Client: The target is an NfeD-like C-terminal domain-containing protein from Actinomycetota, possibly just one domain of it: MPEYTWDVHLPGEDLPHRVTTDYLVSEGEEIEIDGRGWLVESVDIEEGDETPVTGVVHVEPPREAA

The starting antibody Fv, numbered sequentially along each chain, is: VH: QVQLVQSGAEVKKPGSSVKVSCKASGGTFSTPIFSWVRQAPGQGLEWMGWILTHRGTTNYAQKFQGRVIITADESSNTAYMELNSLKSEDTAVYYCAKNEFILMPDGKYRDVNALAIWGQGTMVTVSS VL: DIVLTQTPLSLPVSLGDQASISCRSSQSLLRSRGSNALHWYLQKPGQSPKLLIYKASNRISGVPDRFSGSGSGTDFTLKISRVEAEDLGVYFCSQSFHRYPLTFGAGTKLELK

Predicted structure:
């Protein structure tokens, strides 16, 4: 059963939020962290067996519709 | 690398509906988003909509709102696009397409935020 | 919706020429971390589109280095330094800045004069 672990970096915060998903997170989707939605701006998957996470995600606040 | 295989060509009468399938197979890092893009003969590309299969969330281009239904069967890794109330203007090749993670020189796979993988296309002809 | 305007719509060339294709966006495509959500595709006759350049300037593996993308914000350019016969076809720019809708330019047909 695939399980993916991400270090998610919010703007202005030094420490990432660790998030687990059952799918590969992609750029352009929104994810929820602590009850708030965040726009995924970038996703990097670490190649190799020795990292504690699948990859690194950077997010931004969602853009409002015009 | 992911491969997308679409259902075969269809000939339809005006007023009817068509449902095109797109099966994804292969690949190590595949995103859960399928897009549908069409191209009328001699014309450019039109994005129709997408589905995020793990949540079933869909979004459609305004032009197709009310006529297009995009669905997915996650267990078979297959997306479907149904277009209703067909008109001759809907004669086109219909493509499914997906984003993909690309291996970079630094050893990381990066989401390119672009339609990296395309199906072979499905010709739909609408004629009397 | 973000509108992409490509120029020219038709670009006749001789083999060996340099070709330059412009894509102008109605809104900035620059993300806060410095990447641009602008991509280039080539569609050869009878084929599906193929991704050539992603995020303005990054070549997909297997794309020859005679292809280069540049620009930021609203103005983007695709250049081919020495056109070969296999480069002929229709080039589309596309943007993915918002979650949806994705949009395409009208296309630029690169053809022999």
């Amino acid at each position: 059963m695939p399980e993916y672990t991400w270090d998610v970096h919010l703007p202005g915060e030094d420490l990432p939020h660790r998030v687990t998903t059952d799918y590969l997170v992609s750029e352009g989707e929104e994810i929820e962290i602590d009850g708030r939605g965040w726009l995924v701006e970038s996703v990097d998957i670490e190649e190799g067996d020795e990292t504690p996470v699948t990859g690194v995600v950077h997010v931004e606040p969602p853009r409002e519709a015009a | 690398q992911v491969q997308l295989v679409q259902s075969g060509a269809e000939v339809k009468k005006p007023g009817s509906s068509v449902k095109v399938s797109c099966k994804a197979s292969g690949g190590t890092f595949s995103t859960p988003i399928f897009s549908w893009v069409r191209q009328a003969p001699g014309q450019g590309l039109e994005w129709m909509g997408w589905i995020l299969t793990h949540r079933g969330t869909t979004n459609y281009a305004q032009k197709f709102q009310g006529r297009v239904i995009i669905t997915a069967d996650e267990s078979s890794n297959t997306a479907y696009m149904e277009l209703n109330s067909l008109k001759s203007e809907d004669t086109a090749v219909y493509y499914c397409a997906k984003n993909e993670f690309i291996l970079m020189p630094d050893g990381k796979y990066r989401d390119v935020n672009a339609l990296a993988i395309w199906g072979q296309g499905t010709m739909v002809t609408v004629s009397s | 919706d973000i509108v992409l305007t490509q120029t020219p719509l038709s670009l006749p060339v001789s083999l060996g020429d340099q070709a330059s294709i412009s894509c102008r966006s109605s809104q900035s495509l620059l993300r806060s971390r410095g990447s641009n959500a602008l991509h280039w595709y080539l569609q050869k006759p009878g084929q599906s589109p193929k991704l050539l350049i992603y995020k303005a300037s990054n070549r997909i593996s297997g794309v020859p280095d005679r292809f280069s993308g540049s620009g930021s914000g609203t103005d983007f350019t695709l250049k081919i330094s020495r056109v070969e016969a296999e480069d002929l076809g229709v080039y589309f720019c596309s943007q993915s800045f918002h979650r949806y809708p994705l949009t395409f330019g009208a296309g630029t047909k690169l053809e022999l004069k």

Consultant: Every structure and outcome here is a computed prediction, and nothing has been measured.

Client: What does light Phe97Val do? The phenylalanine, in CDR-L3, rests against target Arg63.

Consultant: The prediction hardly moves, so the starting design remains the template, the best so far on which each step builds. Valine makes no lasting target contact, which suggests that the ring's contact with Arg63 contributes little.

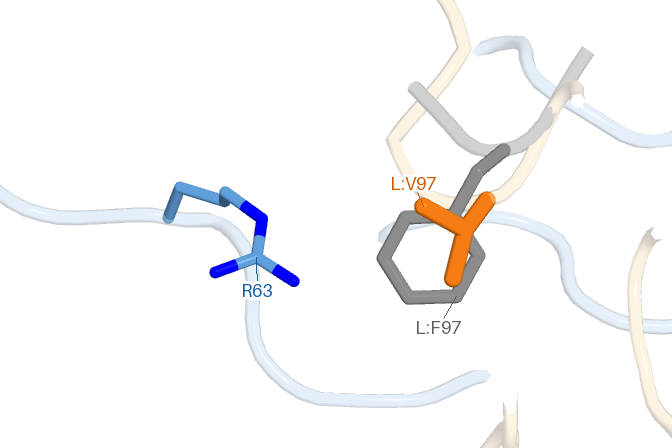
Light Phe97Val beside target Arg63, with the old side chain gray, the new one orange and target residues blue. Dashes in these pictures mark polar contacts in a single prediction; the discussion ignores those that don't recur across predictions.

Client: And light Arg99Leu, in the same loop? The arginine lies against target Gly28 and Glu30.

Consultant: It comes out ahead in the prediction and becomes the template. Leucine packs against target Gly28 and Glu29, and its backbone hydrogen-bonds to that of Gly28. Arginine had no salt bridge here, so a shorter, nonpolar side chain may let the backbones meet at little cost.

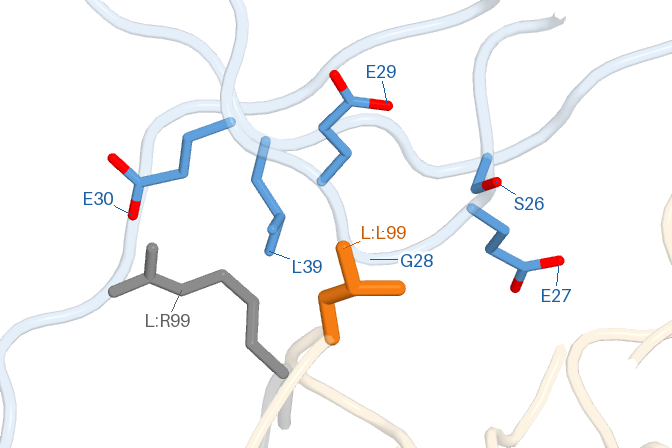
Light Arg99Leu with target Gly28, Glu29, Glu30 and their neighbors.

Client: How about heavy Asn113Ser? This CDR-H3 asparagine touches target Glu27.

Consultant: The two designs are predicted to be about level, and the template stays. Serine also touches Glu27, so either small polar side chain seems to serve.

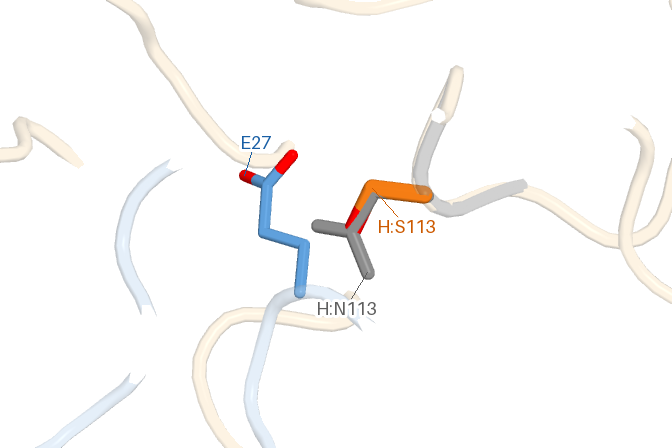
Heavy Asn113Ser next to target Glu27.

Client: Suppose heavy Phe101Leu, light Arg31Phe and light Arg33Lys come together. Heavy Phe101, in CDR-H3, covers target Leu24, Val43 and Ile45. In CDR-L1, Arg31 forms salt bridges with target Glu27 and Glu60 and touches Glu41, while Arg33 hydrogen-bonds to target Glu41, Ser42 and His58.

Consultant: That variant falls far behind in the prediction and is dropped. It has no reliable modelled placement on the target. Losing an aromatic ring and salt bridges together could explain this, but no single substitution can be blamed.

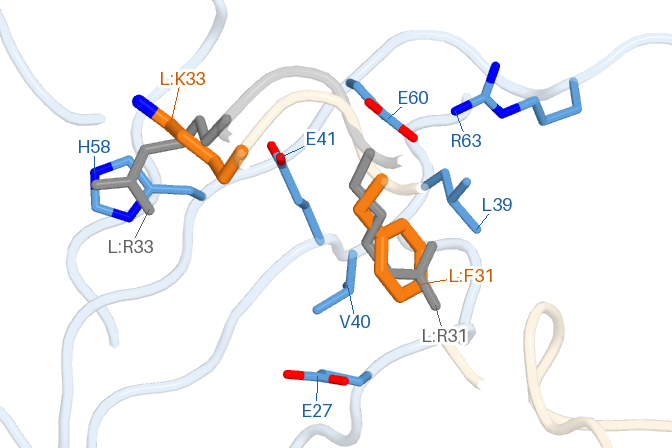
Light Arg31Phe and Arg33Lys with nearby target residues, including Glu27, Glu41, His58 and Glu60.

Client: What about light Arg31His alone, at that same site among target Glu27, Glu41 and Glu60?

Consultant: It comes out behind in the prediction, so arginine stays. Histidine only grazes Glu41 and Glu60, the salt bridges vanish, and light Ser32 and Arg33 lose hydrogen bonds to Glu41. Shorter and mostly uncharged, histidine probably cannot span this acidic cluster.

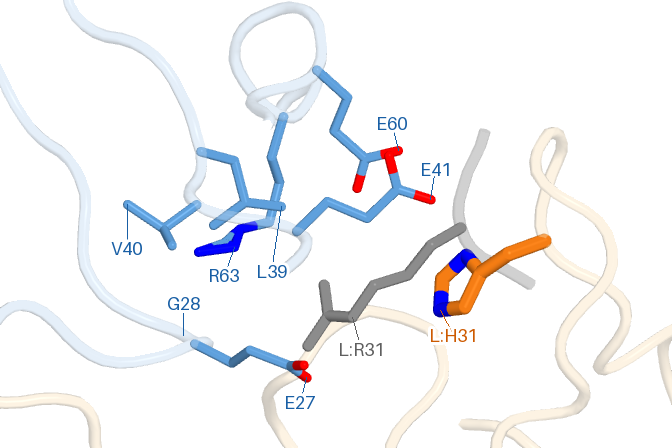
Light Arg31His among target residues including Glu27, Glu41 and Glu60.

Client: Heavy Thr28, in CDR-H1, has no consistent target contact. How does Thr28Lys fare?

Consultant: The prediction puts it ahead, making it the new template. Lysine forms a salt bridge with target Glu47. Its length and positive charge apparently recruit an acid that threonine cannot reach.

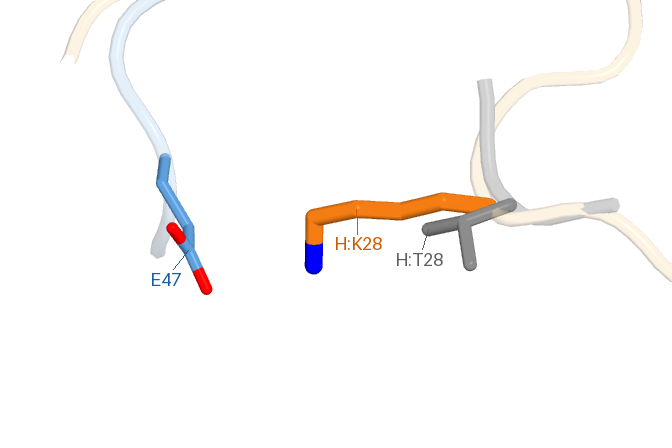
Heavy Thr28Lys with target Glu47.

Client: What happens with light Arg33Asn? The arginine lies against target Glu41 and His58, and its backbone hydrogen-bonds to Glu41.

Consultant: This one lands far behind in the prediction and is discarded. Asparagine merely brushes target Glu41 and Ser42, and light Arg31 loses its salt bridge to target Glu60. In this template, the substitution seems to loosen CDR-L1 beyond the position itself.

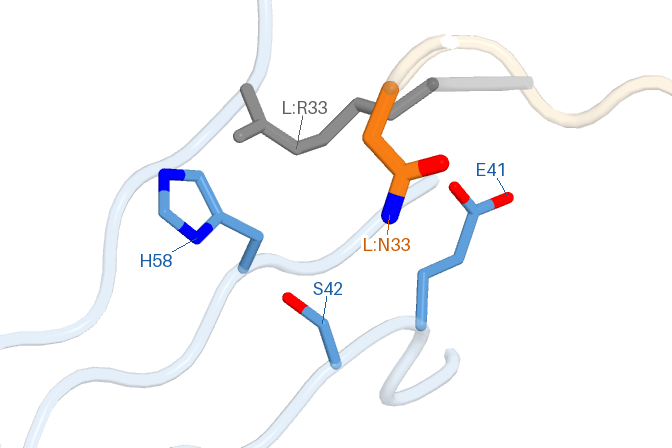
Light Arg33Asn near target Glu41, Ser42 and His58.

Client: And heavy Phe29Tyr? That CDR-H1 ring sits on target Leu24 and Ile45.

Consultant: There is no real predicted difference, and phenylalanine is kept. Tyrosine holds on to Ile45, while heavy Phe101 picks up the contact with Leu24. The neighboring rings appear able to share this hydrophobic patch.

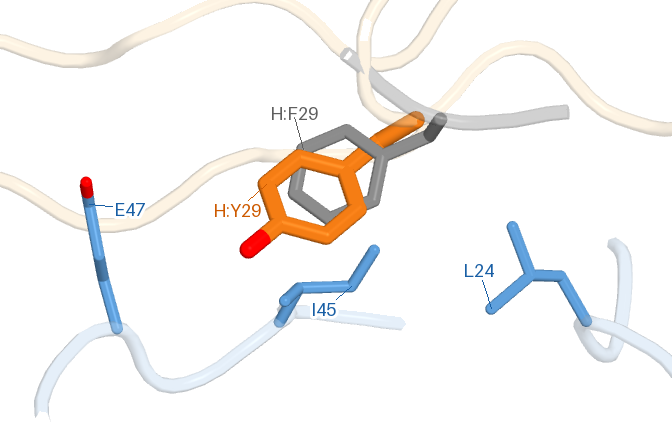
Heavy Phe29Tyr with target Leu24, Ile45 and Glu47.

Client: What of heavy Phe101Glu? In this template the phenylalanine contacts target Val43 and Ile45.

Consultant: It trails far behind in the prediction, leaving the template unchanged. Glutamate touches Ile45 but loses Val43. A carboxylate likely suits this site poorly, since it is costly to bury against nonpolar side chains and brings negative charge to an acidic target.

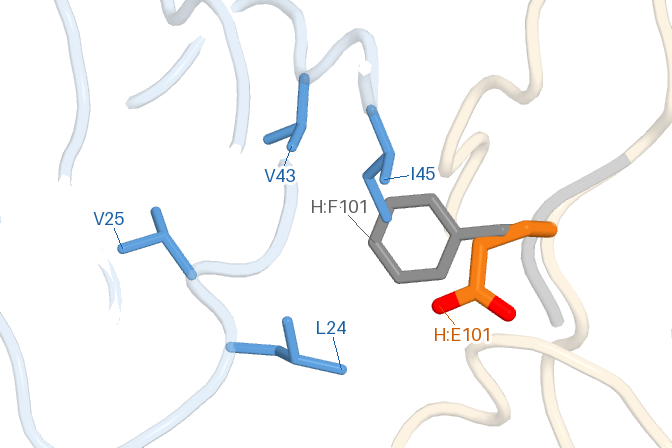
Heavy Phe101Glu with target Leu24, Val25, Val43 and Ile45.

Client: Consider heavy Lys108Tyr with light Ser35Gly and light Leu99Val. The CDR-H3 lysine has a salt bridge to target Glu46, the CDR-L1 serine skims target Glu27 and Glu41, and the leucine sits against target Gly28 and Glu29.

Consultant: Together they come out far behind in the prediction and are not kept. No trustworthy bound arrangement emerges. Tyrosine removes a charge, glycine adds flexibility and valine branches close to the backbone, but their effects cannot be separated.

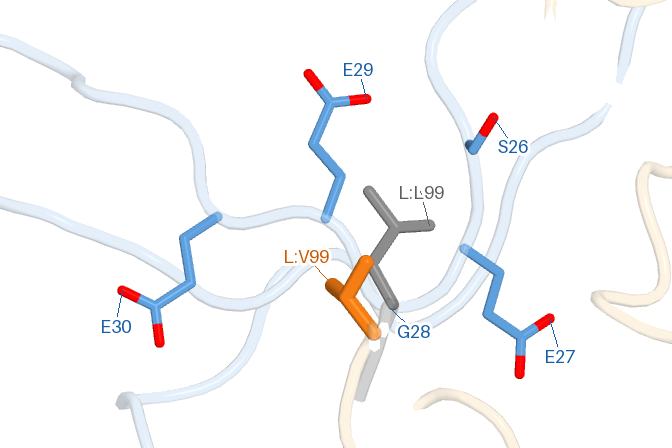
Light Leu99Val, laid onto the earlier design's pose, beside target Ser26 through Glu30.

Client: How do heavy Leu52Lys, Lys108Arg and Asn113Ser do together? Leu52, in CDR-H2, makes no regular target contact, Lys108 pairs with target Glu46, and Asn113 touches target Glu27.

Consultant: The combination comes out ahead in the prediction, and all three enter the template. Lys52 gains a salt bridge to target Glu29. Arg108 keeps the bridge to Glu46 and also lies against target Asp44, while Ser113 still touches Glu27. Elsewhere, light Arg33 gains a salt bridge to target Glu41. Serine alone made little difference earlier, so better pairing with the target's acids is a plausible reason, though neither Lys52 nor Arg108 can be credited individually.

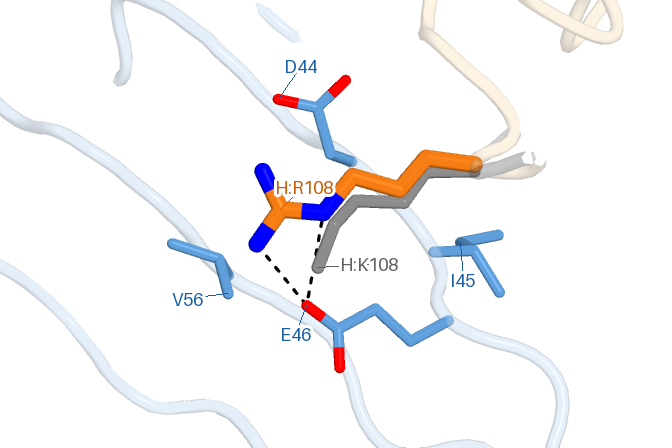
Heavy Lys108Arg with target Asp44, Ile45, Glu46 and Val56.

Client: What about heavy Asp111Thr? This CDR-H3 aspartate hydrogen-bonds to the backbone of target Glu27, and it packs against target Val43 with a backbone-to-backbone hydrogen bond.

Consultant: The prediction places it far behind, so aspartate stays. Threonine preserves those contacts and adds one with target Ser26, so the local picture does not explain the drop. Light Arg31 does lose its salt bridge to Glu27, hinting that the aspartate helps organize the surrounding charges.

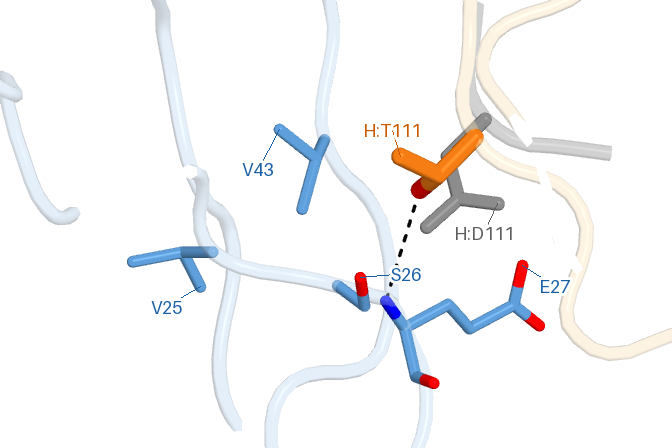
Heavy Asp111Thr with target Val25, Ser26, Glu27 and Val43.

Client: Take light Gln27Val, Leu30Gln and Arg33Asn, all in CDR-L1. Gln27 and Leu30 make no persistent target contact. Arg33 touches target His58 and has a salt bridge and a backbone hydrogen bond to target Glu41.

Consultant: They come out roughly even with the template in the prediction and are not adopted. Val27 stays clear of the target, and the Gln30 backbone hydrogen-bonds to target Arg63. Asn33 keeps the backbone bond to Glu41 and adds a side-chain bond to that residue's backbone, perhaps offsetting the lost salt bridge.

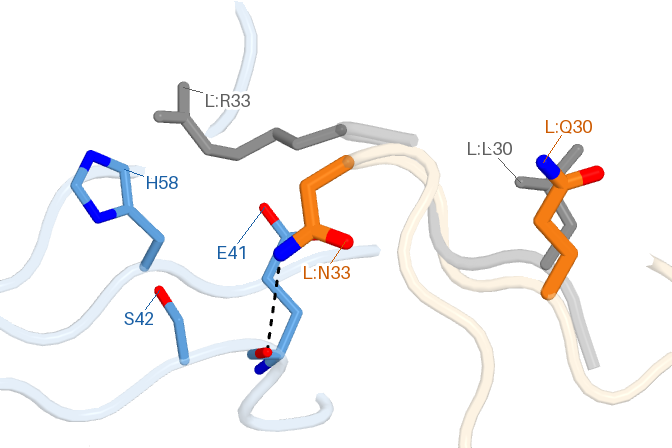
Light Arg33Asn and Leu30Gln, with target Glu41, Ser42 and His58 drawn.

Client: And light Arg33Asn by itself on this template, replacing the same arginine against target Glu41 and His58?

Consultant: Predicted performance is about unchanged, and arginine remains. Asparagine makes the same hydrogen bonds to Glu41, so it needs neither accompanying substitution. Yet it fell far behind before heavy Lys52, Arg108 and Ser113 arrived. The newer template may hold the interface steadily enough for a short side chain to settle here.

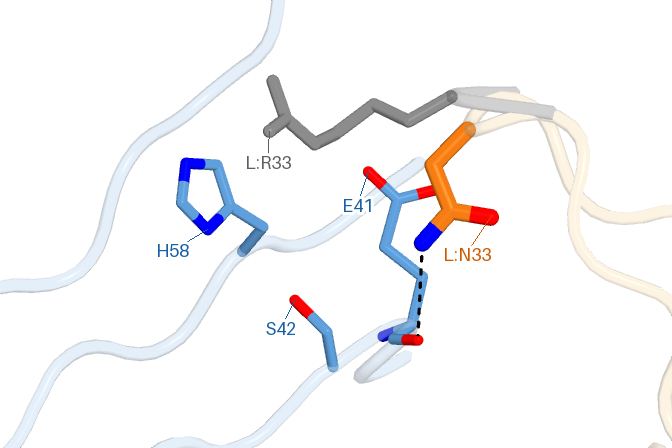
Light Arg33Asn with target Glu41, Ser42 and His58.

Client: How does heavy Ser30Asn compare? The CDR-H1 serine only just reaches target Leu24.

Consultant: It is essentially a tie in the prediction, so the template stands. Asparagine's contact with Leu24 is just as faint, suggesting that this position is peripheral.

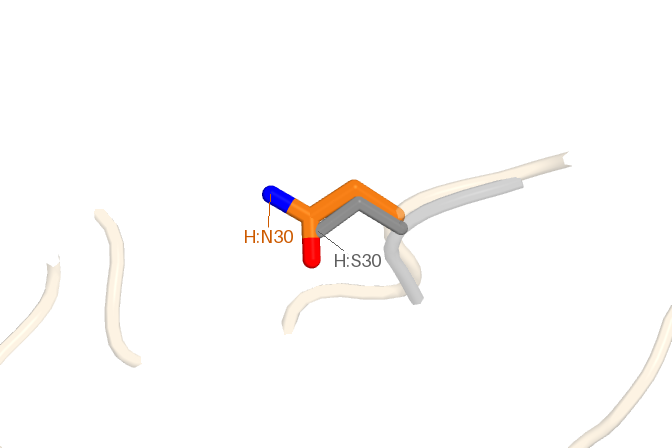
Heavy Ser30Asn, with no target residue close enough to be drawn.

Client: What does light Leu30Gln do alone? The leucine has no stable contact with the target.

Consultant: It comes out neither ahead nor behind in the prediction, and leucine is retained. Gln30 hydrogen-bonds to target Arg63 through its backbone, while light His98 loses contact with that arginine. The side chain itself seems to matter little.

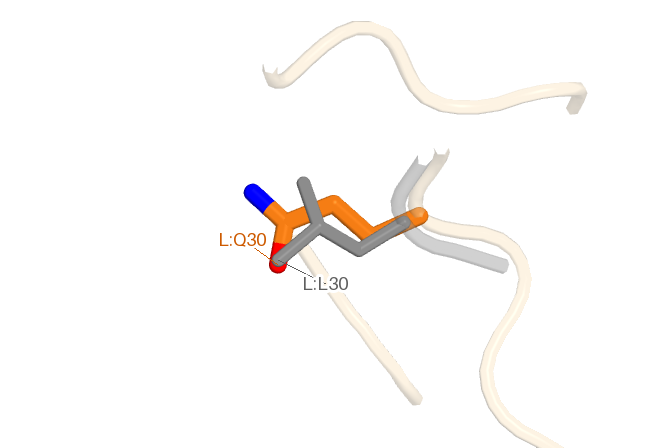
Light Leu30Gln, with no target residue near enough to show.

Client: And heavy Ser113Thr, where the serine touches target Glu27?

Consultant: Threonine comes out behind in the prediction and is set aside. It no longer holds contact with Glu27, and heavy Asp111 loses its packing against target Val43. Since both serine and the larger asparagine fit, the likely problem is branching next to the backbone rather than size.

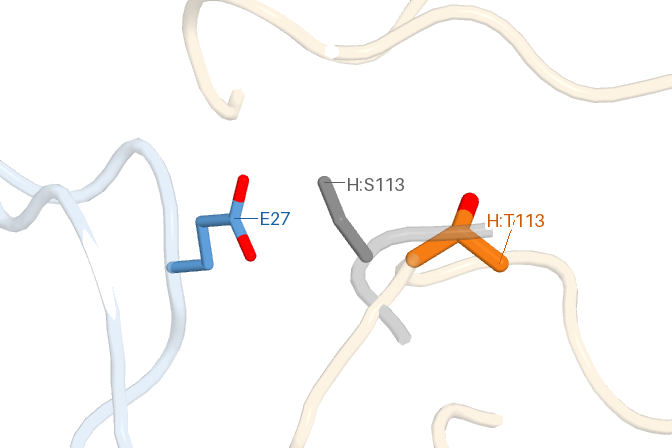
Heavy Ser113Thr next to target Glu27.

Client: Which design is best overall?

Consultant: The template carrying light Arg99Leu and heavy Thr28Lys, Leu52Lys, Lys108Arg and Asn113Ser. It comes out far ahead of the start in the prediction, with a confidently modelled interface. Its sequence is: VH: QVQLVQSGAEVKKPGSSVKVSCKASGGKFSTPIFSWVRQAPGQGLEWMGWIKTHRGTTNYAQKFQGRVIITADESSNTAYMELNSLKSEDTAVYYCAKNEFILMPDGRYRDVSALAIWGQGTMVTVSS VL: DIVLTQTPLSLPVSLGDQASISCRSSQSLLRSRGSNALHWYLQKPGQSPKLLIYKASNRISGVPDRFSGSGSGTDFTLKISRVEAEDLGVYFCSQSFHLYPLTFGAGTKLELK

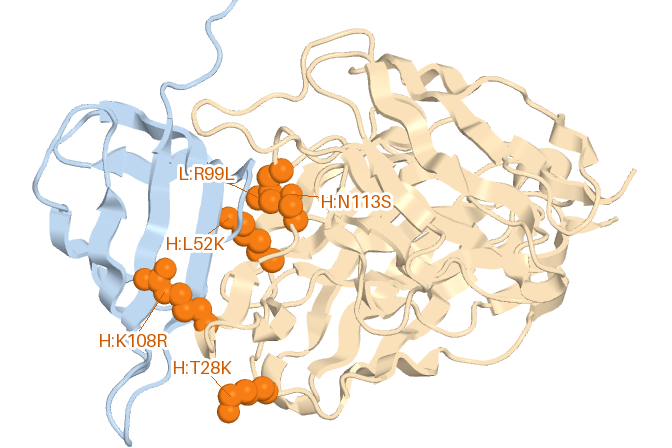
The whole final complex, with the target pale blue, the binder pale orange and side chains that differ from the start as orange spheres.

Client: So what does this target want from a binder?

Consultant: The predictions favor long, positive side chains placed where they reach the target's acids. Heavy Lys28 meets Glu47, heavy Lys52 meets Glu29, heavy Arg108 meets Glu46, and light Arg31 spans Glu27 and Glu60. Heavy Arg55, heavy Arg110 and light Lys55 also pair with target Asp22, Asp44 and Glu27 respectively, though no step tests them.

They also favor aromatic rings at heavy 29 and 101 over the patch of target Leu24, Val43 and Ile45. Backbone hydrogen bonds join heavy Tyr109 to target Ile45, heavy Asp111 to target Val43, and light Leu99 to target Gly28. Charge alone is no guide, since leucine beats arginine at light 99 and aspartate far outdoes threonine at heavy 111. Heavy 113 suits serine or asparagine, while heavy 30, light 30 and light 97 tolerate the substitutions tried.

The predictions argue against an acid at heavy 101, losing the arginine at light 31, and threonine at heavy 111 or 113. Arginine is also the safer choice at light 33, where tolerance for asparagine depends on the rest of the binder.